Point mutants of a minibinder against RusA

The target is the crossover junction endodeoxyribonuclease RusA.

Target sequence: MPIKYEETEKVRRILMTLYGNPVAQGRPRFSRQGGFVKTYDPIKSKAYKALIRLELQPLLAKPGFRQFENPCRVHLLICRAIPSGFSQKKRKEAIEAKIRPTTRPDTDNYIKGILDALNGTVLKDDSIVCEINAGKIYSDKPRIEVMVEERLRY

Starting sequence of the 65-residue minibinder: SYEEERRAQARKRTKGLIKANQAAGVPPDKYFDKKSPYYPLLRTLREVYEITEDELKEMVAELLQ

This is the structural model for those sequences.
Amino acid sequence: MPIKYEETEKVRRILMTLYGNPVAQGRPRFSRQGGFVKTYDPIKSKAYKALIRLELQPLLAKPGFRQFENPCRVHLLICRAIPSGFSQKKRKEAIEAKIRPTTRPDTDNYIKGILDALNGTVLKDDSIVCEINAGKIYSDKPRIEVMVEERLRY
Amino acid sequence: SYEEERRAQARKRTKGLIKANQAAGVPPDKYFDKKSPYYPLLRTLREVYEITEDELKEMVAELLQ
Repeated sequence: MPIKYEETEKVRRILMTLYGNPVAQGRPRFSRQGGFVKTYDPIKSKAYKALIRLELQPLLAKPGFRQFENPCRVHLLICRAIPSGFSQKKRKEAIEAKIRPTTRPDTDNYIKGILDALNGTVLKDDSIVCEINAGKIYSDKPRIEVMVEERLRY
Repeated sequence: SYEEERRAQARKRTKGLIKANQAAGVPPDKYFDKKSPYYPLLRTLREVYEITEDELKEMVAELLQ
């Protein structure tokens, strides 16, 4: 099961793995002709968030589940697919974390997409997210690992 | 394994999209029509999970049985 829910006296925690190629929040880009650049795809970014919300529905529907409303922290690990154009040497270096993604999509756009999907579902409002930790790496197992933790007691 | 978990998640999300199409009154032979209301989600699902349209159609057919 890709979603794990844990609760103690001090915290409620959701662990979620989004398998497959990560999708970031799309940003509009303009050509010299004033139109959007073809590589911008707001439909894909919106669809990805909808797919995440579908994945969340069983958790949200459980009797007794309540939205997180106390201070939260979020951890993300964005595991990008290794480009097919990499040499075998470069692919091995990517798997070993000797090289990391320095190309678009940007880490903050992945963060925005995930927070948007959590807002109004798991989170009462994303303003309660007090801490975000995020990393972007290459992997032969593309995915996003998501942890959301609500602090109940200090 | 990763491949087992990826396949399971793709299947679960496909099942959800089938239910969405059924609730919208879309017949199965129209799910992959580019003007269908949930086609963009099916396309994105294919791209995320690296599934061909034919493979996704087979998965849909299996899930509808």

All structures and all changes in binding described here are computational predictions, and none has been checked by experiment.

The first mutant, V48T, is predicted to impair binding severely compared with the starting design, which serves as the parent sequence until a mutant improves on it. V48, in the binder's second helix, rests against target G20 and Y48, and its backbone hydrogen-bonds to that of target N21. Threonine has nearly the same shape but replaces a methyl group with a hydroxyl. The mutant cannot be placed reliably on the target, perhaps because burying a polar group here is costly.

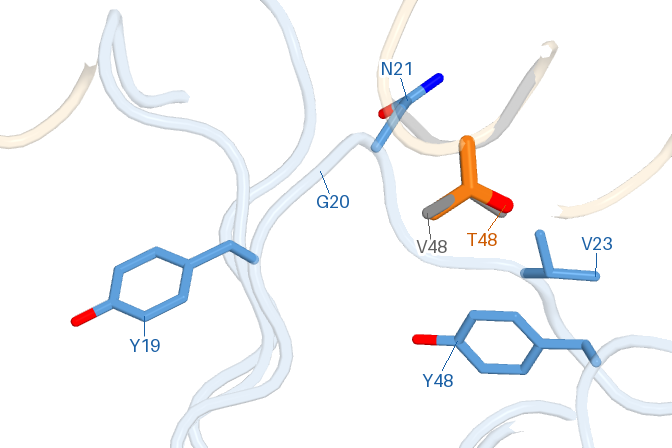
Close-up of V48T, with the old side chain in gray, the new one in orange, and target Y19, G20, N21, V23 and Y48 in blue. Here and below, any dashes link polar atoms that lie close in one sampled model; the text counts only contacts that most of the models share.

With Y2F, predicted binding is greatly reduced. At the start of the first helix, binder Y2 lies against target Y19, K141 and P142 and hydrogen-bonds to the P142 backbone. Phenylalanine keeps the ring but lacks the hydroxyl, which suggests that the hydrogen bond helps anchor this end of the helix. The mutant's position is too uncertain to show whether the ring contacts survive.

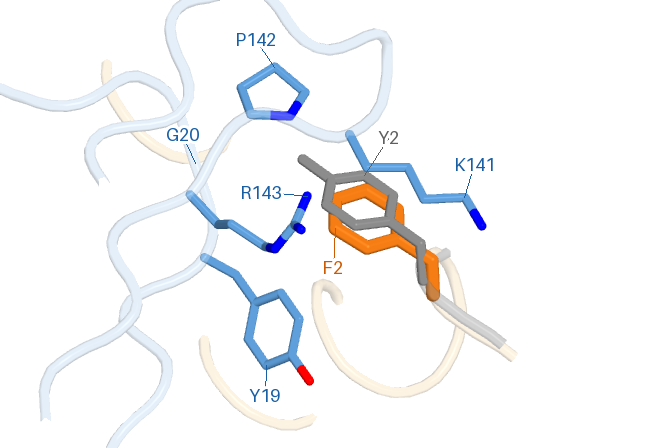
The Y2F mutation beside target Y19, K141 and P142.

L45I, in the second helix, is predicted to impair binding. Binder L45 only grazes target L51, and the mutant has no dependable binding geometry. So light a contact does not explain the loss. One possibility is that isoleucine, which branches next to the backbone, fits the binder's own helix less well.

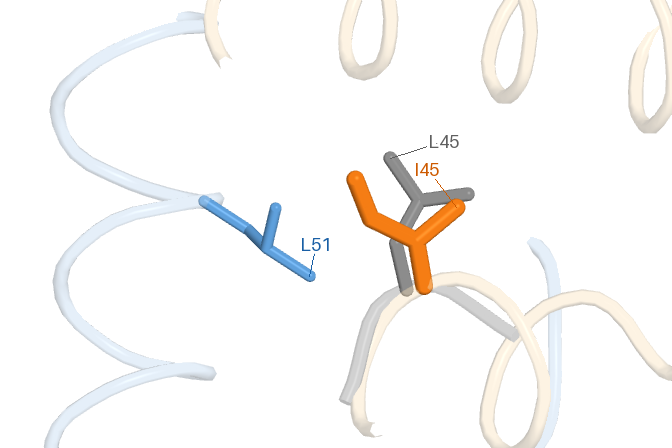
The L45I mutation, shown with target L51.

Predicted binding falls sharply with V48D. Aspartate brings a negative charge to the spot where the binder's valine meets target G20 and Y48, and no convincing complex emerges. Stripping water from a carboxylate is expensive unless other polar groups replace it. Together with the threonine result, this suggests that the site needs a nonpolar side chain.

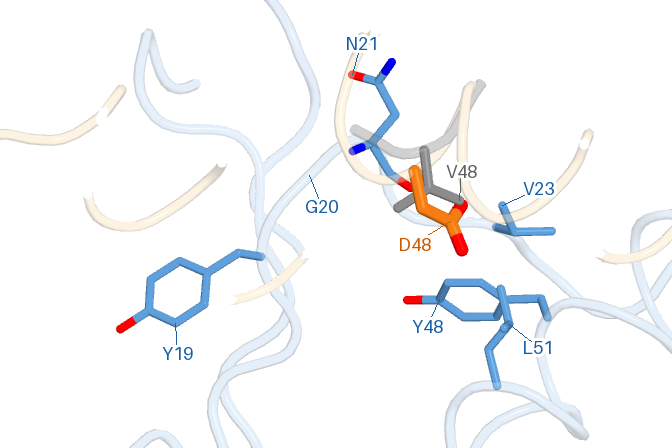
V48D overlaid on the pose of the parent sequence, near target G20, N21, Y48 and L51.

R6V is predicted to impair binding. From the first helix, binder R6 lies against target Y19, whereas valine hardly reaches that residue. Arginine is more than a charge: its long side chain also offers a surface for an aromatic ring to rest on. Losing that reach is a likely reason for the decline.

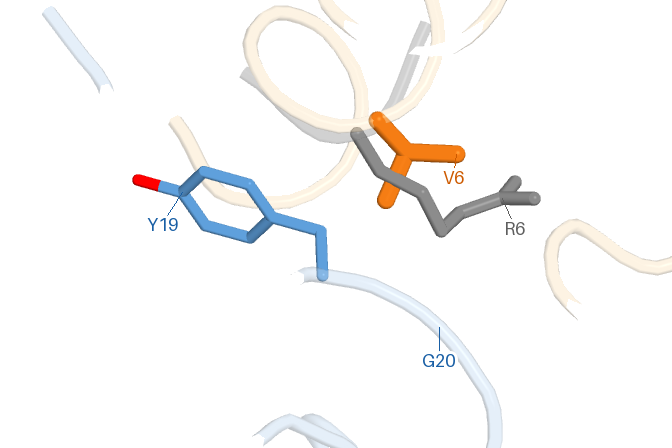
The R6V mutation next to target Y19 and G20.

For E50I, predicted binding is reduced. Binder E50, in the loop after the second helix, both touches target N21 and forms a hydrogen bond with it. Isoleucine stays in contact, but its side chain cannot hydrogen-bond. Hydrocarbon contact alone seems a poor substitute for a polar partner to the asparagine.

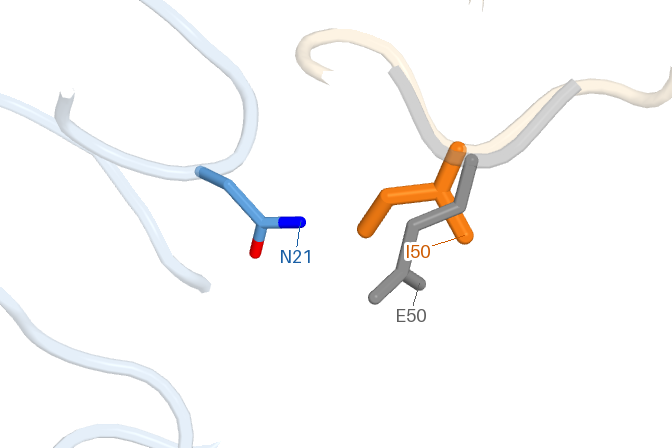
The E50I mutation and target N21.

The P40K mutation is predicted to weaken binding. In the parent sequence, P40 sits early in the second helix with its ring against target I43. Lysine replaces that compact, rigid ring with a flexible charged chain, and the mutant's placement becomes uncertain. The cost could come from lost nonpolar contact, a looser backbone or both.

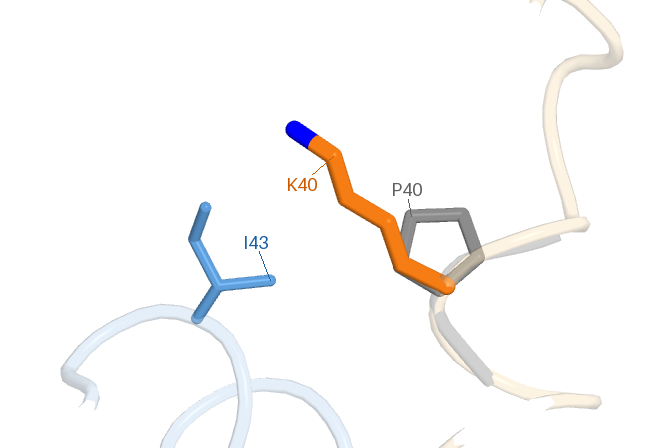
The P40K mutation, with target I43 alongside.

L17R is predicted to impair binding heavily. Binder L17, in the first helix, makes a hydrophobic contact with target L54. With arginine there, no trustworthy bound arrangement is found. A long, charged side chain is probably ill suited to the leucine surface that the target presents here.

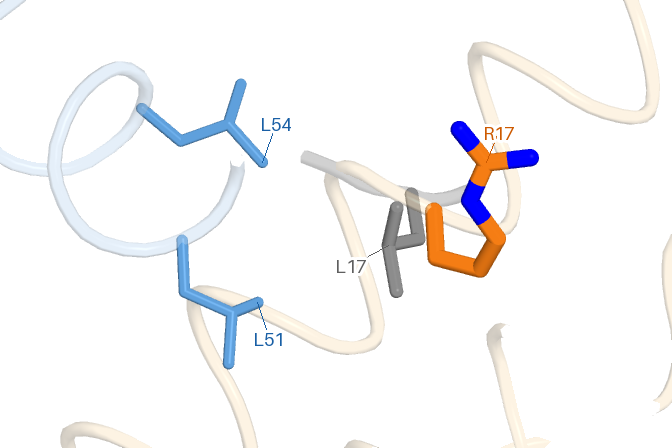
The L17R mutation near target L51 and L54.

T44L brings a large drop in predicted binding. Binder T44, in the second helix, nestles among target A47, Y48 and L51. These largely nonpolar neighbors might seem to invite leucine, yet the mutant has no well-defined position on the target. The likely problem is room, since extra bulk in a snug site can hold the surrounding surfaces apart.

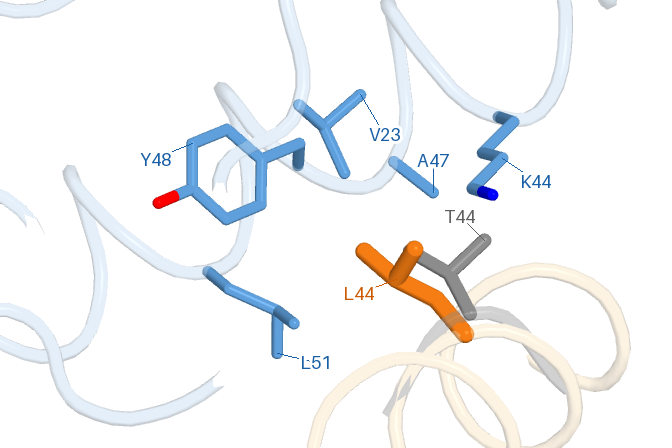
The T44L mutation among target V23, K44, A47, Y48 and L51.

With E5F, predicted binding is much reduced. Binder E5 leans on target Y19 from the first helix. Phenylalanine could in principle stack with a tyrosine, but this mutant yields no reliable complex. Binder Y2, R6, Q9 and Y49 already surround target Y19, so another ring may crowd the group.

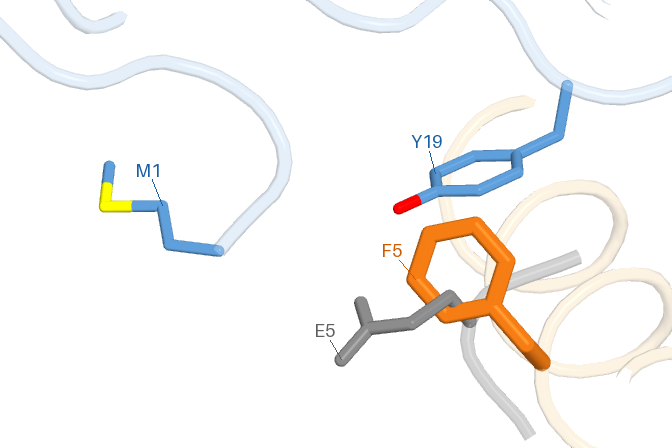
E5F overlaid on the pose of the parent sequence, with target M1 and Y19.

L17I is predicted to improve binding. The binder's leucine touches target L54, while isoleucine touches target L51 instead. The two side chains are equal in size and both hydrophobic, so the benefit presumably comes from shape, with the shifted branch letting the first helix settle differently against the target. L17I is carried forward in the parent sequence.

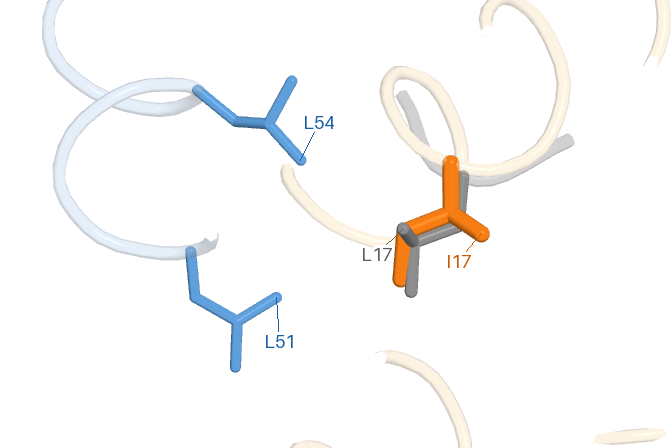
The L17I mutation beside target L51 and L54.

E5Q leaves predicted binding essentially unchanged. Glutamine at binder position 5 rests on target Y19 just as glutamate does. The two are similar in size and differ in charge, so the negative charge appears dispensable. Set beside E5F, this points to a preference for a slim polar side chain. The parent sequence keeps E5.

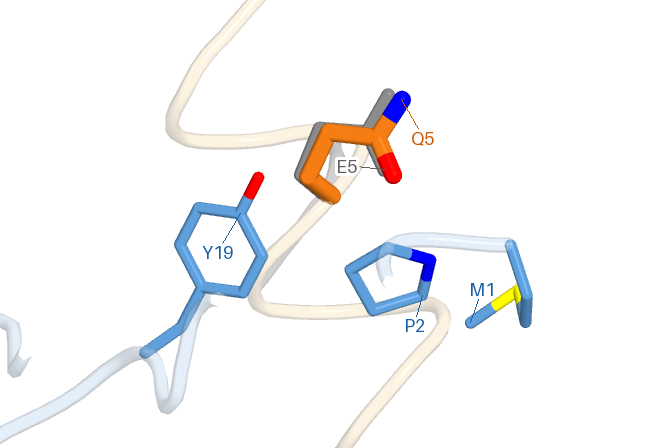
The E5Q mutation, shown with target M1, P2 and Y19.

Predicted binding is strongly reduced by I17M. The isoleucine's contact with target L51 disappears, and methionine finds no lasting partner. The effects spread: binder Q9 loses its packing against target E55, and binder L41 loses target A47 and A50, although binder R13 gains packing against E55. Hydrophobicity alone is evidently not enough at position 17. A compact, branched side chain may hold the helices in place better than a long, flexible one.

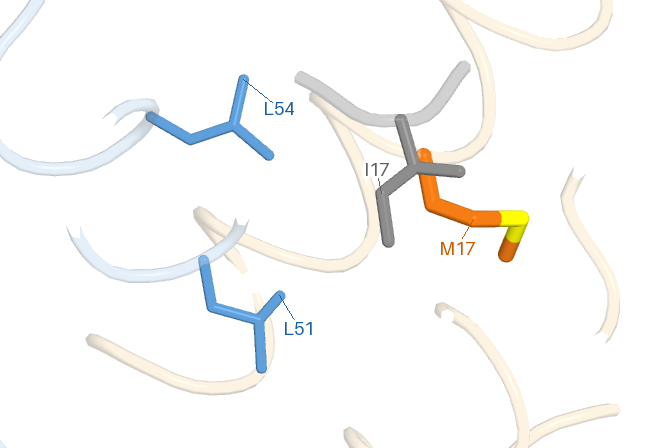
The I17M mutation with target L51 and L54.

Y2L is predicted to impair binding greatly. Leucine has neither the flat ring that binder Y2 sets against target Y19, K141 and P142 nor a hydroxyl to bond with the P142 backbone. How this mutant would sit on the target is unresolved. Since phenylalanine also fares badly, the site seems to need tyrosine's hydroxyl, held in position by its ring.

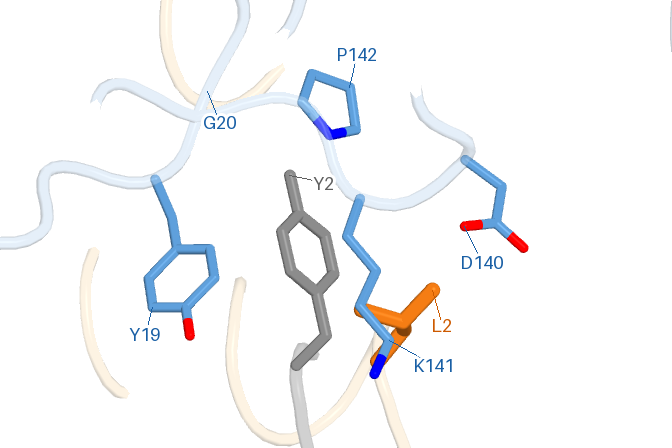
The Y2L mutation near target Y19, K141 and P142.

With R6K, predicted binding is improved. Lysine at binder position 6 lies against target Y19 as arginine does, so the contacts offer no clear reason for the gain. It retains the reach and positive charge that valine lacks, and its smaller tip may be easier to accommodate. The parent sequence now carries R6K + L17I.

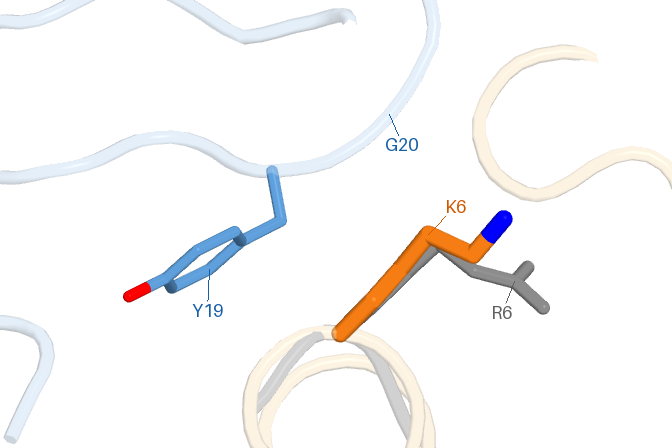
The R6K mutation beside target Y19 and G20.

R13L is predicted to improve binding by a wide margin. Binder R13, in the first helix, touches target L51 and forms a salt bridge with target E55. Leucine gives up the salt bridge but fits against target L51, L54 and E55 together. Elsewhere, binder K6 gains contact with target G20 and binder K12 with target P58, while binder E50 loses both its packing and its hydrogen bond with target N21. Covering the target's leucines probably outweighs these losses, since a salt bridge open to water often contributes little. The parent sequence becomes R6K + R13L + L17I.

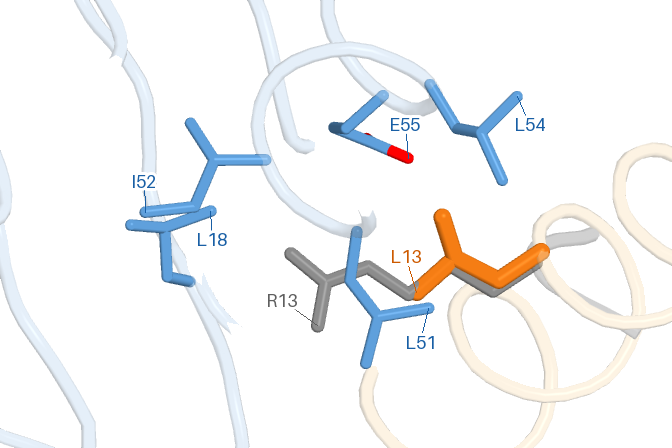
The R13L mutation among target L18, L51, I52, L54 and E55.

G16L makes no appreciable difference to predicted binding. Binder G16, in the first helix, only brushes target L54. Leucine makes fuller contact with it, but binder L13 then loses its contact with target L51. One hydrophobic contact seems to be traded for another, and the parent sequence keeps its glycine.

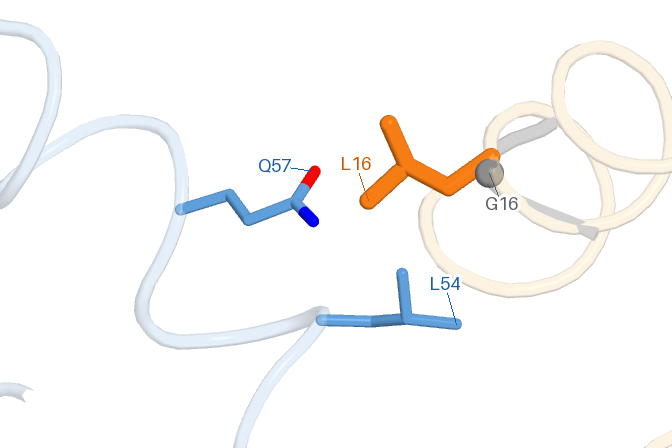
The G16L mutation next to target L54 and Q57.

For R43K, predicted binding stays about the same. Binder R43, in the second helix, forms a salt bridge with target D41, whereas lysine makes no persistent contact with the target. Binder K6 also loses touch with target G20. Neither interaction appears to contribute much, and the mutation is not carried forward.

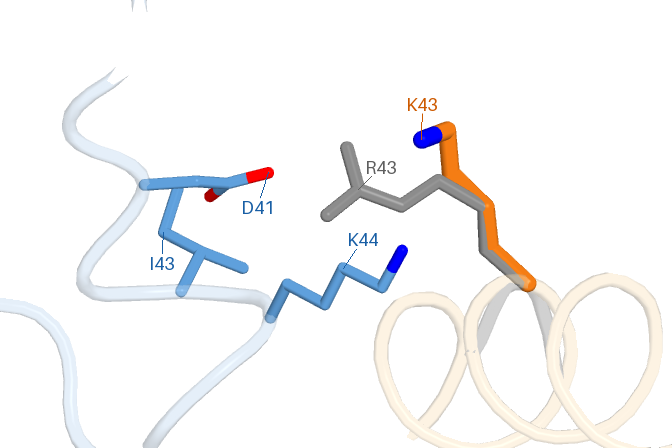
The R43K mutation, shown with target D41, I43 and K44.

The best design of the series is therefore R6K + R13L + L17I. Its predicted binding is greatly improved over that of the starting design, and its interface is modelled with confidence.

Final sequence: SYEEEKRAQARKLTKGIIKANQAAGVPPDKYFDKKSPYYPLLRTLREVYEITEDELKEMVAELLQ

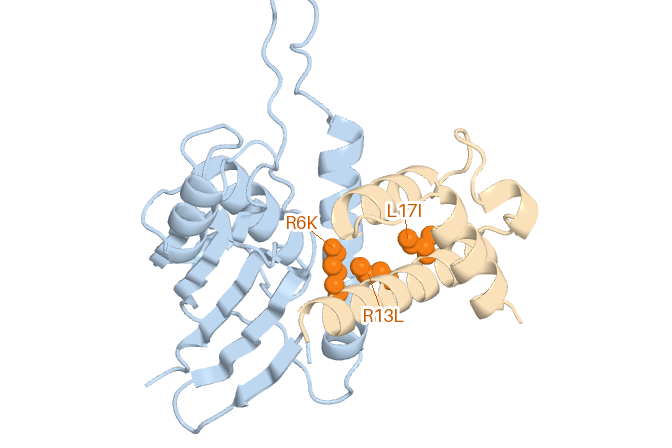
The whole final complex, with the target in pale blue, the binder in pale orange and the side chains changed by R6K + R13L + L17I as orange spheres.

Taken together, the predictions favor a binder that grips two neighboring parts of RusA. The first centers on target Y19, which is surrounded by binder Y2, E5, K6, Q9 and Y49. Position 2 calls for tyrosine, with its hydrogen bond to the backbone of target P142. Position 5 accepts glutamate or glutamine, and position 6 favors a long side chain, with lysine the best of those tried. Close by, binder V48 provides a small nonpolar surface for target G20 and Y48. Binder Q9 and Y49 are never varied, so their importance rests on modelled contacts alone.

The second part is the helical surface bearing target A47, Y48, A50, L51 and L54, where the predictions favor closely fitted, mostly hydrophobic side chains. Leucine at binder position 13 gives the largest gain, joining L41, T44 and L45 around target L51. Position 44 prefers threonine to the larger leucine, position 45 prefers leucine to isoleucine, and position 40, facing target I43, prefers proline to lysine. Isoleucine is favored at position 17, although it is not among the direct contacts in the final complex and may act by supporting its neighbors.

The predictions argue against polar side chains at binder position 48, added bulk at 5 or 44, long flexible chains at 17, and loss of the tyrosine hydroxyl at 2. Salt bridges from positions 13 and 43 appear expendable, and a new hydrophobic contact, as at 16, may bring nothing if it displaces an existing one.